The binder covered a mixed surface on a prophage protein, of which the sequence here may be a single domain: the face of a helix near the amino terminus, the loops on either side of it, and parts of nearby strands and another helix. The binder itself was an antibody Fv, numbered here sequentially along each chain. All structures and binding outcomes came from modelling the complexes and assessing their interfaces, with nothing measured.

The target sequence was: MEIINMKTIAYQTIKSIADIKLVTTSYPDTFTVYPVAIYSTQHKSHFRDSDMNELLTKWTITIDLFLDQGSLTGITNQLIAKFSAMGFSNDVGDENLSGISRVFIKFTGIVDNAMNRVYEK

The starting antibody was: VH: QVQLVQSGAEVKKPGSSVKVSCKASGGNFLQALTHWVRQAPGQGLEYLGYILPLFVLINYNEKFKGRVTITADKSTSTAYMELSSLRSEDTAVYYCARDKEGEPDGPMKYWGQGTMVTVSS VL: DVVMTQSPLSLPVTLGQPASISCRSSQSLLDGDGNNHLYWFQQRPGQSPRRLIYKGSERSSGVPDRFSGSGSGTDFTLKISRVEAEDVGVYYCMQGFKGIDTFGQGTKLEIK

The two are predicted to dock like this:
């Protein structure tokens, strides 16, 4: 039984935010495009049945947003709304790095691969 | 392998609505984007929007916002596109197209046969 | 929206000769992992579009090796090494990187 691939889904979800100019998994050596979202995913088995089917998978989706001028609040709120509608919980941090706005978002959820839904942990 | 079968041709009056279906067989309907694209007679391809059925992630071309509704029925592996307030310029062949899931290769590997919608008074 | 501009829009070609179609994007389609989000489609008369090339240069399964894609960033080219009668149709480039997917205007290939 294949697990739900939240990496692909996270990409499509982040890409759907029109104001994000670049979505990538690698931090660029030089930031030349803003706003930029750098994301990564981690997962581990949360439960397997007696046939070794992975029924529940714990996923963590991290998104690191950078903007050279203005506010990331609108983009942040859109990302929270989309992943929360799926069932993910979130933790958000922000900072200013010498005039560059940064928002870091960590989404966490337990994905039910049989019922196609997400539980908050 | 993957096949997309669309509903039959329709003739509609201005001001009415049309709903085109796209039934998928093969592949993973839930995790792949289904796109809608149209082509007026003698014209190029025009993008309408997509749905990711698993989490009902939808994105529309802003040109059609308010008139187009894209939905999916998970139990029948069928996507739908409804266009309301029809005008004569909406006369076109309407296509569904689907990404190949689980590959990095990108959009619209599989195409439906097209549905001719004619809007005439 | 990312604007995709094709050249030429009409391409008459002698059977057996090469053909070349250019596509220019208003924004770079190259992602941080080195992939170009540029795709080529062929639409034969009366048929649905068919994907020929993905990621700028990779042939889709079942596409003859006379079709090749090249380019990166903003400038891309589709080449047909020897045009056959079955190649008549309209060719579209498309970007799938930013916002909604957008198509070029199309290039109509005809046998002269």
């Amino acid at each position: 039984m294949e697990i739900i691939n939240m990496k692909t889904i996270a990409y499509q979800t982040i890409k759907s935010i029109a104001d994000i100019k670049l979505v990538t998994t690698s931090y660029p050596d030089t930031f030349t495009v803003y706003p930029v979202a750098i994301y990564s995913t981690q997962h581990k088995s949360h439960f397997r049945d007696s046939d070794m089917n992975e029924l529940l998978t714990k996923w963590t989706i991290t998104i690191d947003l950078f903007l050279d001028q203005g506010s990331l609040t609108g983009i942040t709120n859109q990302l929270i709304a989309k992943f929360s509608a799926m069932g993910f919980s979130n933790d958000v941090g922000d900072e200013n790095l010498s005039g560059i706005s940064r928002v870091f978002i960590k989404f966490t959820g337990i994905v039910d691969n049989a019922m196609n839904r997400v539980y908050e942990k | 392998q993957v096949q997309l079968v669309q509903s039959g041709a329709e003739v509609k009056k201005p001001g009415s609505s049309v709903k085109v279906s796209c039934k998928a067989s093969g592949g993973n309907f839930l995790q792949a984007l289904t796109h809608w694209v149209r082509q007026a007679p003698g014209q190029g391809l025009e993008y309408l929007g997509y749905i990711l059925p698993l989490f009902v992630l939808i994105n529309y071309n802003e040109k059609f916002k308010g008139r187009v509704t894209i939905t999916a029925d998970k139990s029948t592996s069928t996507a739908y596109m409804e266009l309301s307030s029809l005008r004569s310029e909406d006369t076109a062949v309407y296509y569904c197209a689907r990404d190949k899931e689980g590959e990095p290769d990108g959009p619209m590997k599989y195409w439906g046969q097209g549905t001719m919608v004619t809007v005439s008074s | 929206d990312v604007v995709m501009t094709q050249s030429p829009l009409s391409l008459p070609v002698t059977l057996g000769q090469p053909a070349s179609i250019s596509c220019r994007s208003s924004q770079s389609l190259l992602d941080g992992d080195g992939n170009n989000h540029l795709y080529w489609f062929q639409q034969r008369p009366g048929q649905s579009p068919r994907r020929l090339i993905y990621k700028g240069s990779e042939r889709s399964s079942g596409v003859p090796d006379r079709f090749s894609g090249s380019g990166s960033g903003t400038d891309f080219t589709l080449k047909i090494s020897r045009v056959e009668a079955e190649d008549v149709g309209v060719y579209y480039c498309m970007q799938g990187f930013k916002g909604i997917d957008t198509f070029g205007q199309g290039t109509k290939l005809e046998i002269k």

At the outset, the second heavy-chain loop, CDR-H2, laid hydrophobic side chains against target Ile4, Met6, Ile9, Met86 and Val118. The light chain met a more polar stretch, from target Lys15 to Ser26. Each design was made from, and compared with, the best one so far, the incumbent.

The first replacement was heavy-chain Leu54→Ile, in CDR-H2, where leucine rested against target Ile4 and Asn116. This design outperformed the start in silico and became the incumbent. Isoleucine kept those neighbours and also reached target Ile9. Since it branches closer to the backbone than leucine, it probably put the same hydrophobic bulk where the helix could use it.

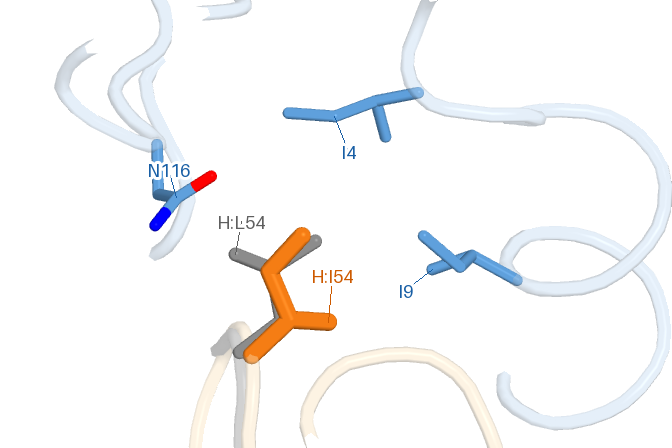
Heavy-chain Leu54→Ile, with the old side chain in gray, the new one in orange, and target Ile4, Ile9 and Asn116 in blue. These views use one predicted model apiece and draw its polar contacts as dashes; the discussion ignores those that don't recur across predictions.

In CDR-L3, light-chain Phe97→Glu put an acid in place of a ring that lay against target Leu22. The calculation showed no real preference, and the incumbent stayed. Glutamate only grazed target Tyr11, Lys15, Leu22 and Val23, while light-chain Lys98 lost its packing against target Lys21. The contacts did not explain why these losses cost so little.

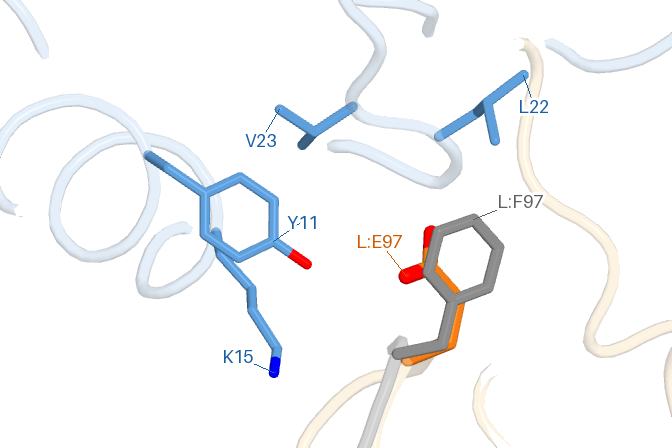
Light-chain Phe97→Glu beside target Tyr11, Lys15, Leu22 and Val23.

Heavy-chain Ile54→Val shortened the side chain that touched target Ile4, Ile9 and Asn116. The modelled interaction was about as strong as before, so isoleucine remained. Valine held the same partners, suggesting that the early branch mattered more than length. Elsewhere, heavy-chain Gln31 gained a hydrogen bond to the backbone of target Ile3, and heavy-chain Glu101 came near the like charge of target Glu2.

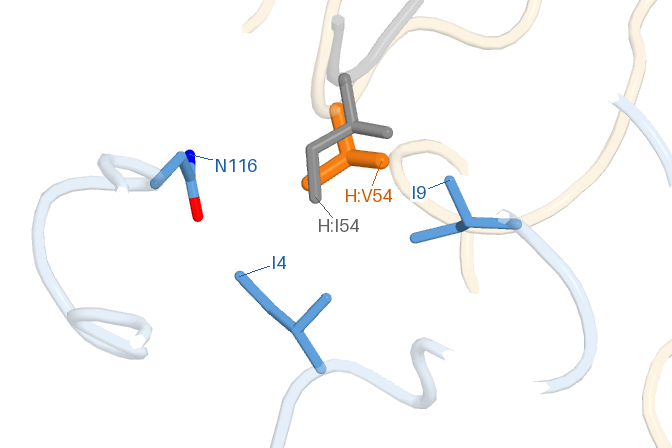
Heavy-chain Ile54→Val among target Ile4, Ile9 and Asn116.

Heavy-chain Lys100→Asp reversed a charge in CDR-H3, at a residue with no lasting contact with the target. The design performed on a par with the incumbent in silico and was set aside. Aspartate found no partner either, which probably explained the indifference, although light-chain Lys98 picked up packing against target Ile20.

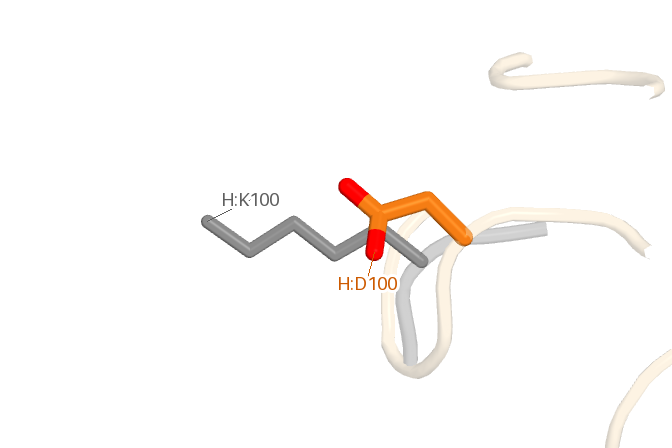
Heavy-chain Lys100→Asp, with no target residue near enough to draw.

Light-chain Glu58→Ile exchanged an acid for a hydrophobic residue in CDR-L2, where glutamate had not steadily engaged the target. By the model, binding was about equally likely, and glutamate stayed. Isoleucine also remained clear of the target, apparently with nothing there to bury itself against. Light-chain Asp33 gained packing against target Thr25, without evident benefit.

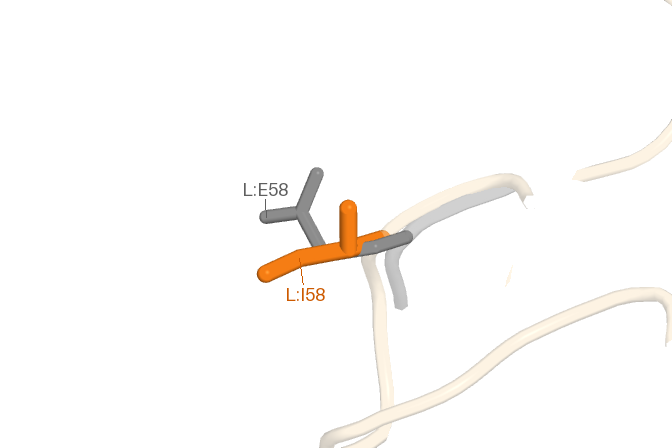
Light-chain Glu58→Ile, with no target residue within drawing range.

Heavy-chain Ile54→Asn placed a polar amide where isoleucine met target Ile4, Ile9 and Asn116. The calculation strongly disfavored it, and the incumbent stood. The model could not settle on a reliable arrangement of the complex, so no new contacts could be trusted. A likely reason was that an amide pressed against isoleucines gives up hydrogen bonds to water that those side chains cannot replace.

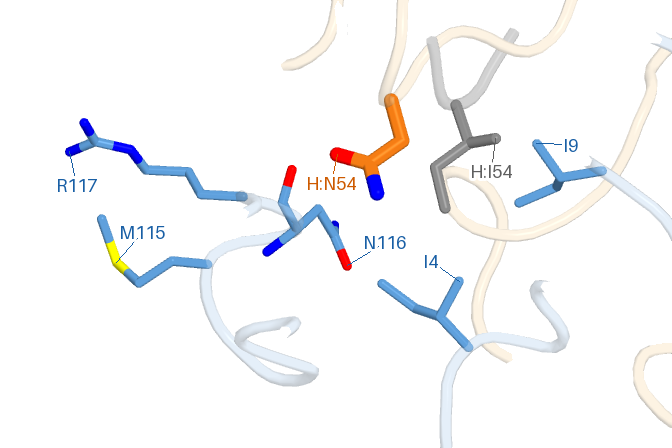
Heavy-chain Ile54→Asn with target Ile4, Ile9, Met115, Asn116 and Arg117.

Light-chain Gly96→Ala added a methyl group to a CDR-L3 residue whose backbone formed a hydrogen bond with target Lys15. The predicted stability of the complex hardly moved, and glycine was retained. Alanine made the same bond and nothing new, as might be expected for a contact that did not use the side chain.

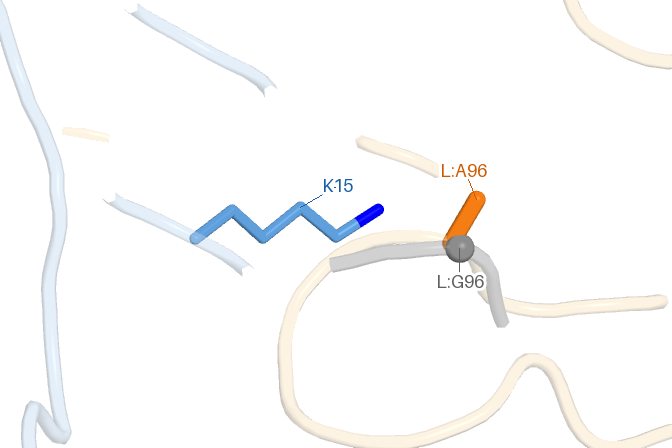
Light-chain Gly96→Ala next to target Lys15.

Further along that loop, light-chain Lys98→Arg changed the basic residue lying against target Lys21. The replacement was predicted to stabilize the complex, and this design became the incumbent. Arginine still leaned on target Lys21, though with the positive charges now close together. Its flat guanidinium group may have offered better packing or hydrogen bonding along the target loop, but the contacts alone did not account for the gain.

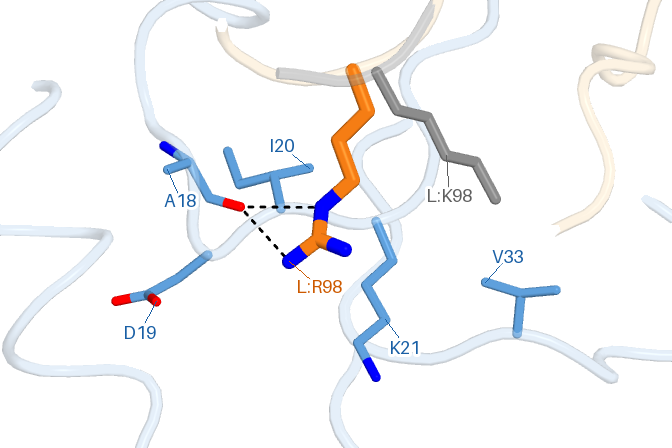
Light-chain Lys98→Arg with target Ala18, Asp19, Ile20, Lys21 and Val33.

Heavy-chain Lys100→Arg made the same exchange in CDR-H3, where lysine had no steady target partner. The modelled interaction was essentially unchanged, and the replacement was dropped. Arginine formed no lasting contact either. Together with the aspartate result, this suggested that the target was insensitive to charge at this position.

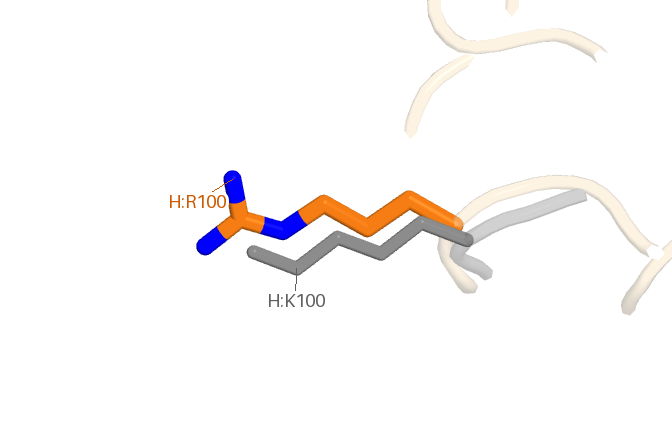
Heavy-chain Lys100→Arg, with the target too distant to be drawn.

In CDR-L1, light-chain His37→Phe replaced a polar ring that just brushed target Tyr11. The calculation rated the design level with the incumbent, so histidine stayed. Phenylalanine brushed the same tyrosine, and presumably neither ring sat well enough against it to stack usefully.

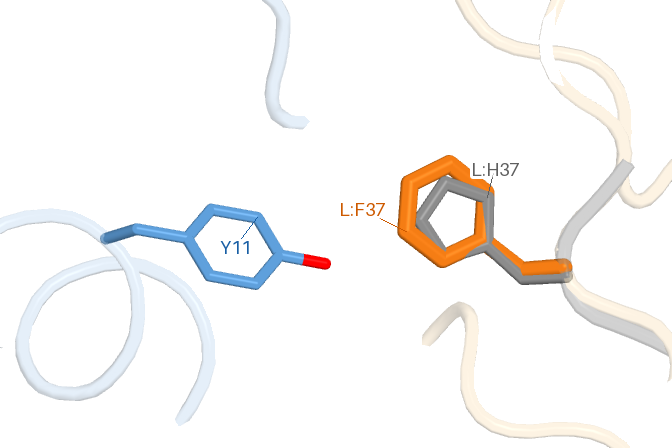
Light-chain His37→Phe near target Tyr11.

Light-chain Arg98→Trp put a large, neutral aromatic group where arginine lay against target Lys21, close to its charge. This design underperformed in silico, and arginine was kept. Tryptophan touched target Lys21 and Val33, but the backbone of light-chain Gly32 lost its hydrogen bond to target Thr24. The rigid ring may have shifted the light chain's seating, outweighing any relief from charge repulsion.

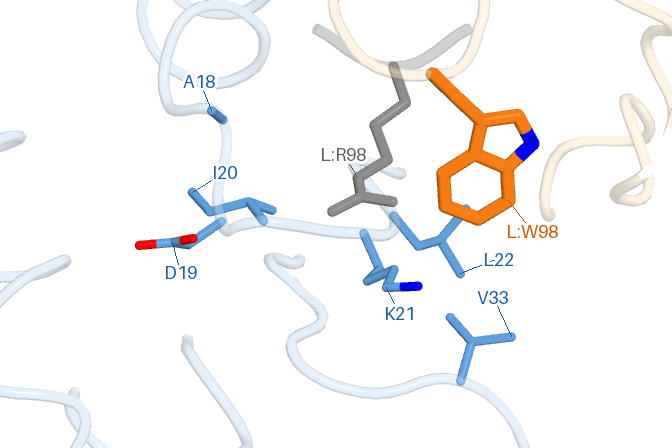
Light-chain Arg98→Trp with target Ala18 through Leu22 and Val33.

Light-chain Asp33→His altered the CDR-L1 residue that hydrogen-bonded to target Thr25 and Ser26. The modelled interaction got weaker, and the incumbent remained. Histidine packed against both residues but hydrogen-bonded only to Thr25, and the bond from light-chain Gly32 to target Thr24 disappeared again. Perhaps the ring fitted awkwardly against this hydroxyl-rich stretch and displaced the neighbouring backbone.

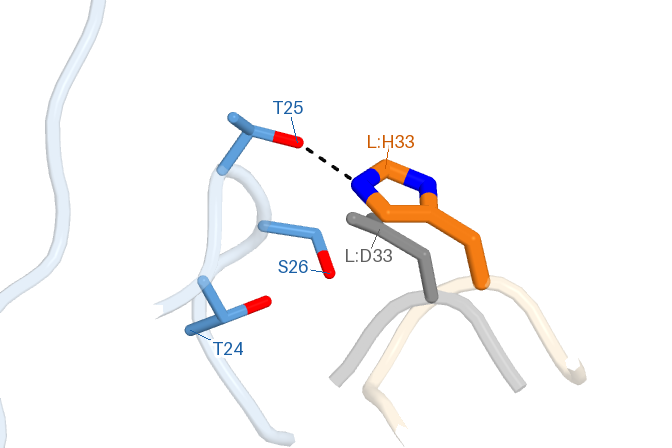
Light-chain Asp33→His facing target Thr24, Thr25 and Ser26.

Light-chain Asp101→Asn neutralized a CDR-L3 acid that formed a salt bridge with target Lys15. By the model, the design was about as likely to bind as the incumbent, which kept its place. Asparagine made only glancing contact with the lysine. The bridge therefore seemed to contribute little, as can happen when water competes well for both charges.

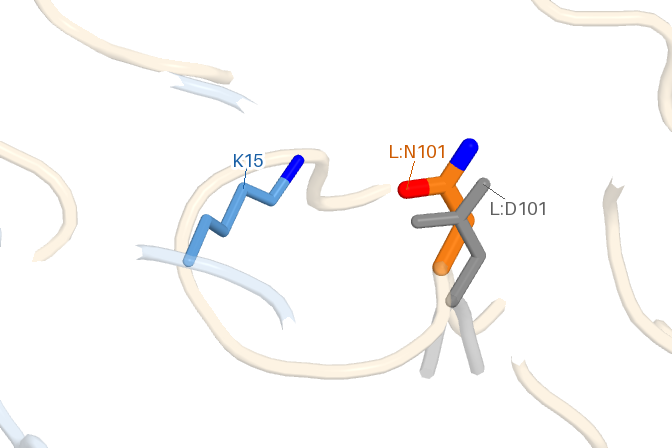
Light-chain Asp101→Asn alongside target Lys15.

Light-chain Gly99→Ala added a methyl group in CDR-L3, where glycine only skimmed target Lys15. The calculation favored this design, making it the incumbent. Alanine settled against target Ser16. Heavy-chain Leu57 now packed there too, heavy-chain Asn59 hydrogen-bonded to that serine's backbone, and the backbone of light-chain Asp33 bonded to target Thr24. The methyl probably filled a small gap or steadied the loop, helping both chains sit closer.

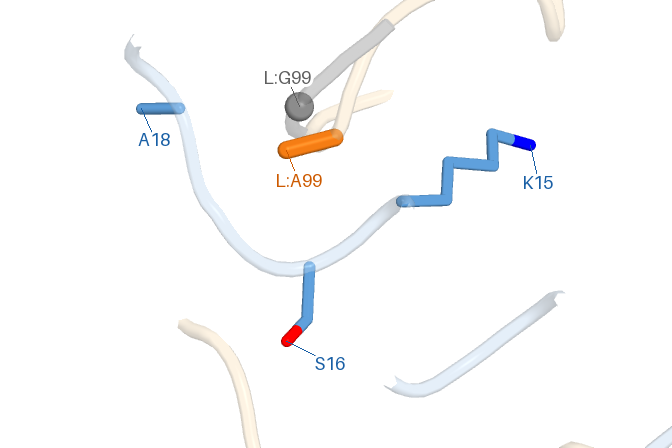
Light-chain Gly99→Ala with target Lys15, Ser16 and Ala18.

Light-chain Arg98→Gln removed the charge from a residue that by then hydrogen-bonded to the backbone of target Ala18 as well as resting on Lys21. Predicted stability stayed about the same, and arginine was carried on. Glutamate only lightly touched target Lys15, Ala18, Ile20 and Lys21. Losing contacts may have been offset by removing a positive charge near the target's lysines.

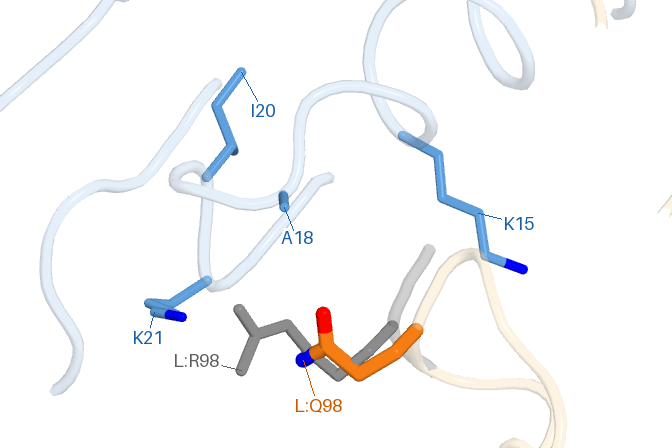
Light-chain Arg98→Gln amid target Lys15, Ala18, Ile20 and Lys21.

Light-chain Asp33→Lys reversed the charge of a residue that now hydrogen-bonded to target Thr24, Thr25 and Ser26 and packed against Thr25. The design roughly matched the incumbent in silico and was not adopted. Lysine kept only faint contact with that stretch, so the contacts left the result unexplained. Possibly a flexible chain could move aside where histidine's ring could not, although the two were tested on different incumbents.

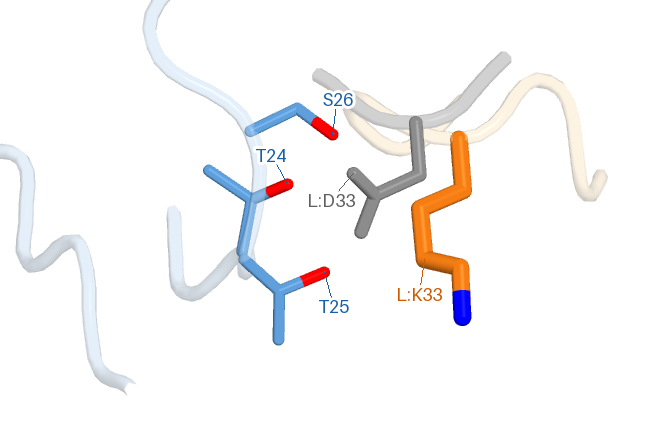
Light-chain Asp33→Lys opposite target Thr24, Thr25 and Ser26.

Heavy-chain Ile54→Met offered a longer, unbranched side chain where isoleucine contacted target Ile4, Ile9 and Asn116. The replacement was predicted to destabilize the complex, and isoleucine stayed. Methionine kept target Ile4 and Asn116 but missed Ile9, just as leucine had. Hydrophobicity alone was apparently not enough without the shape to reach that residue.

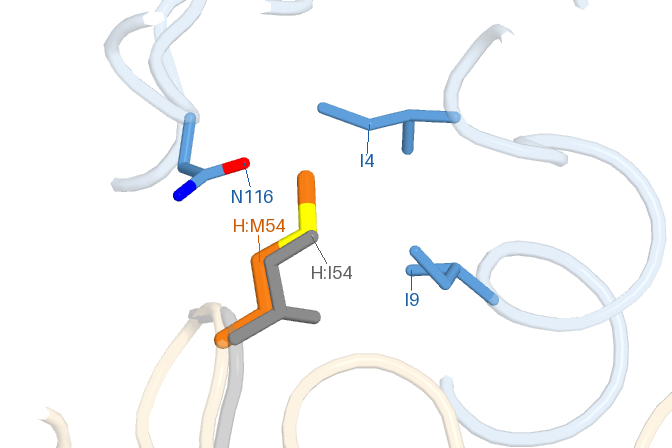
Heavy-chain Ile54→Met against target Ile4, Ile9 and Asn116.

The best design overall combined heavy-chain Leu54→Ile with light-chain Lys98→Arg and Gly99→Ala. It outperformed the start in silico by a wide margin, and its interface was predicted with confidence.

Its sequence was: VH: QVQLVQSGAEVKKPGSSVKVSCKASGGNFLQALTHWVRQAPGQGLEYLGYILPIFVLINYNEKFKGRVTITADKSTSTAYMELSSLRSEDTAVYYCARDKEGEPDGPMKYWGQGTMVTVSS VL: DVVMTQSPLSLPVTLGQPASISCRSSQSLLDGDGNNHLYWFQQRPGQSPRRLIYKGSERSSGVPDRFSGSGSGTDFTLKISRVEAEDVGVYYCMQGFRAIDTFGQGTKLEIK

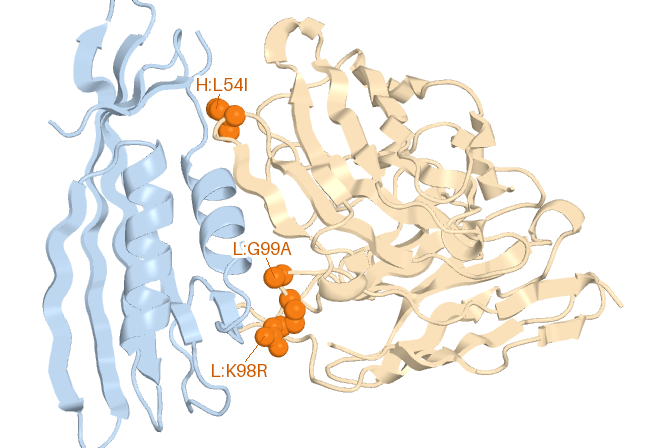
The whole final complex, with the target in pale blue, the binder in pale orange, and side chains that differ from the start as orange spheres.

So what did this target want from a binder? The predictions favored a hydrophobic CDR-H2, with heavy-chain Phe55 against target Met6, Ile9, Met86 and Val118, and heavy-chain Leu52 and Leu57 along the helix, though these were never varied. The clearest preference was at heavy-chain position 54, for a nonpolar side chain branched near the backbone, isoleucine or valine, reaching target Ile9 as well as Ile4.

On the light chain, they favored alanine over glycine at position 99, against target Ser16, and arginine at 98, with glutamine about as good. Light-chain position 33 accepted aspartate or lysine, and the backbone bond from light-chain Gly32 to target Thr24 looked worth preserving.

The choices to avoid, by these predictions, were asparagine above all at heavy-chain 54, then methionine or leucine there, along with tryptophan at light-chain 98 and histidine at light-chain 33. Changing charges away from the interface brought no computed benefit, and even within it, fit appeared to matter more than charge.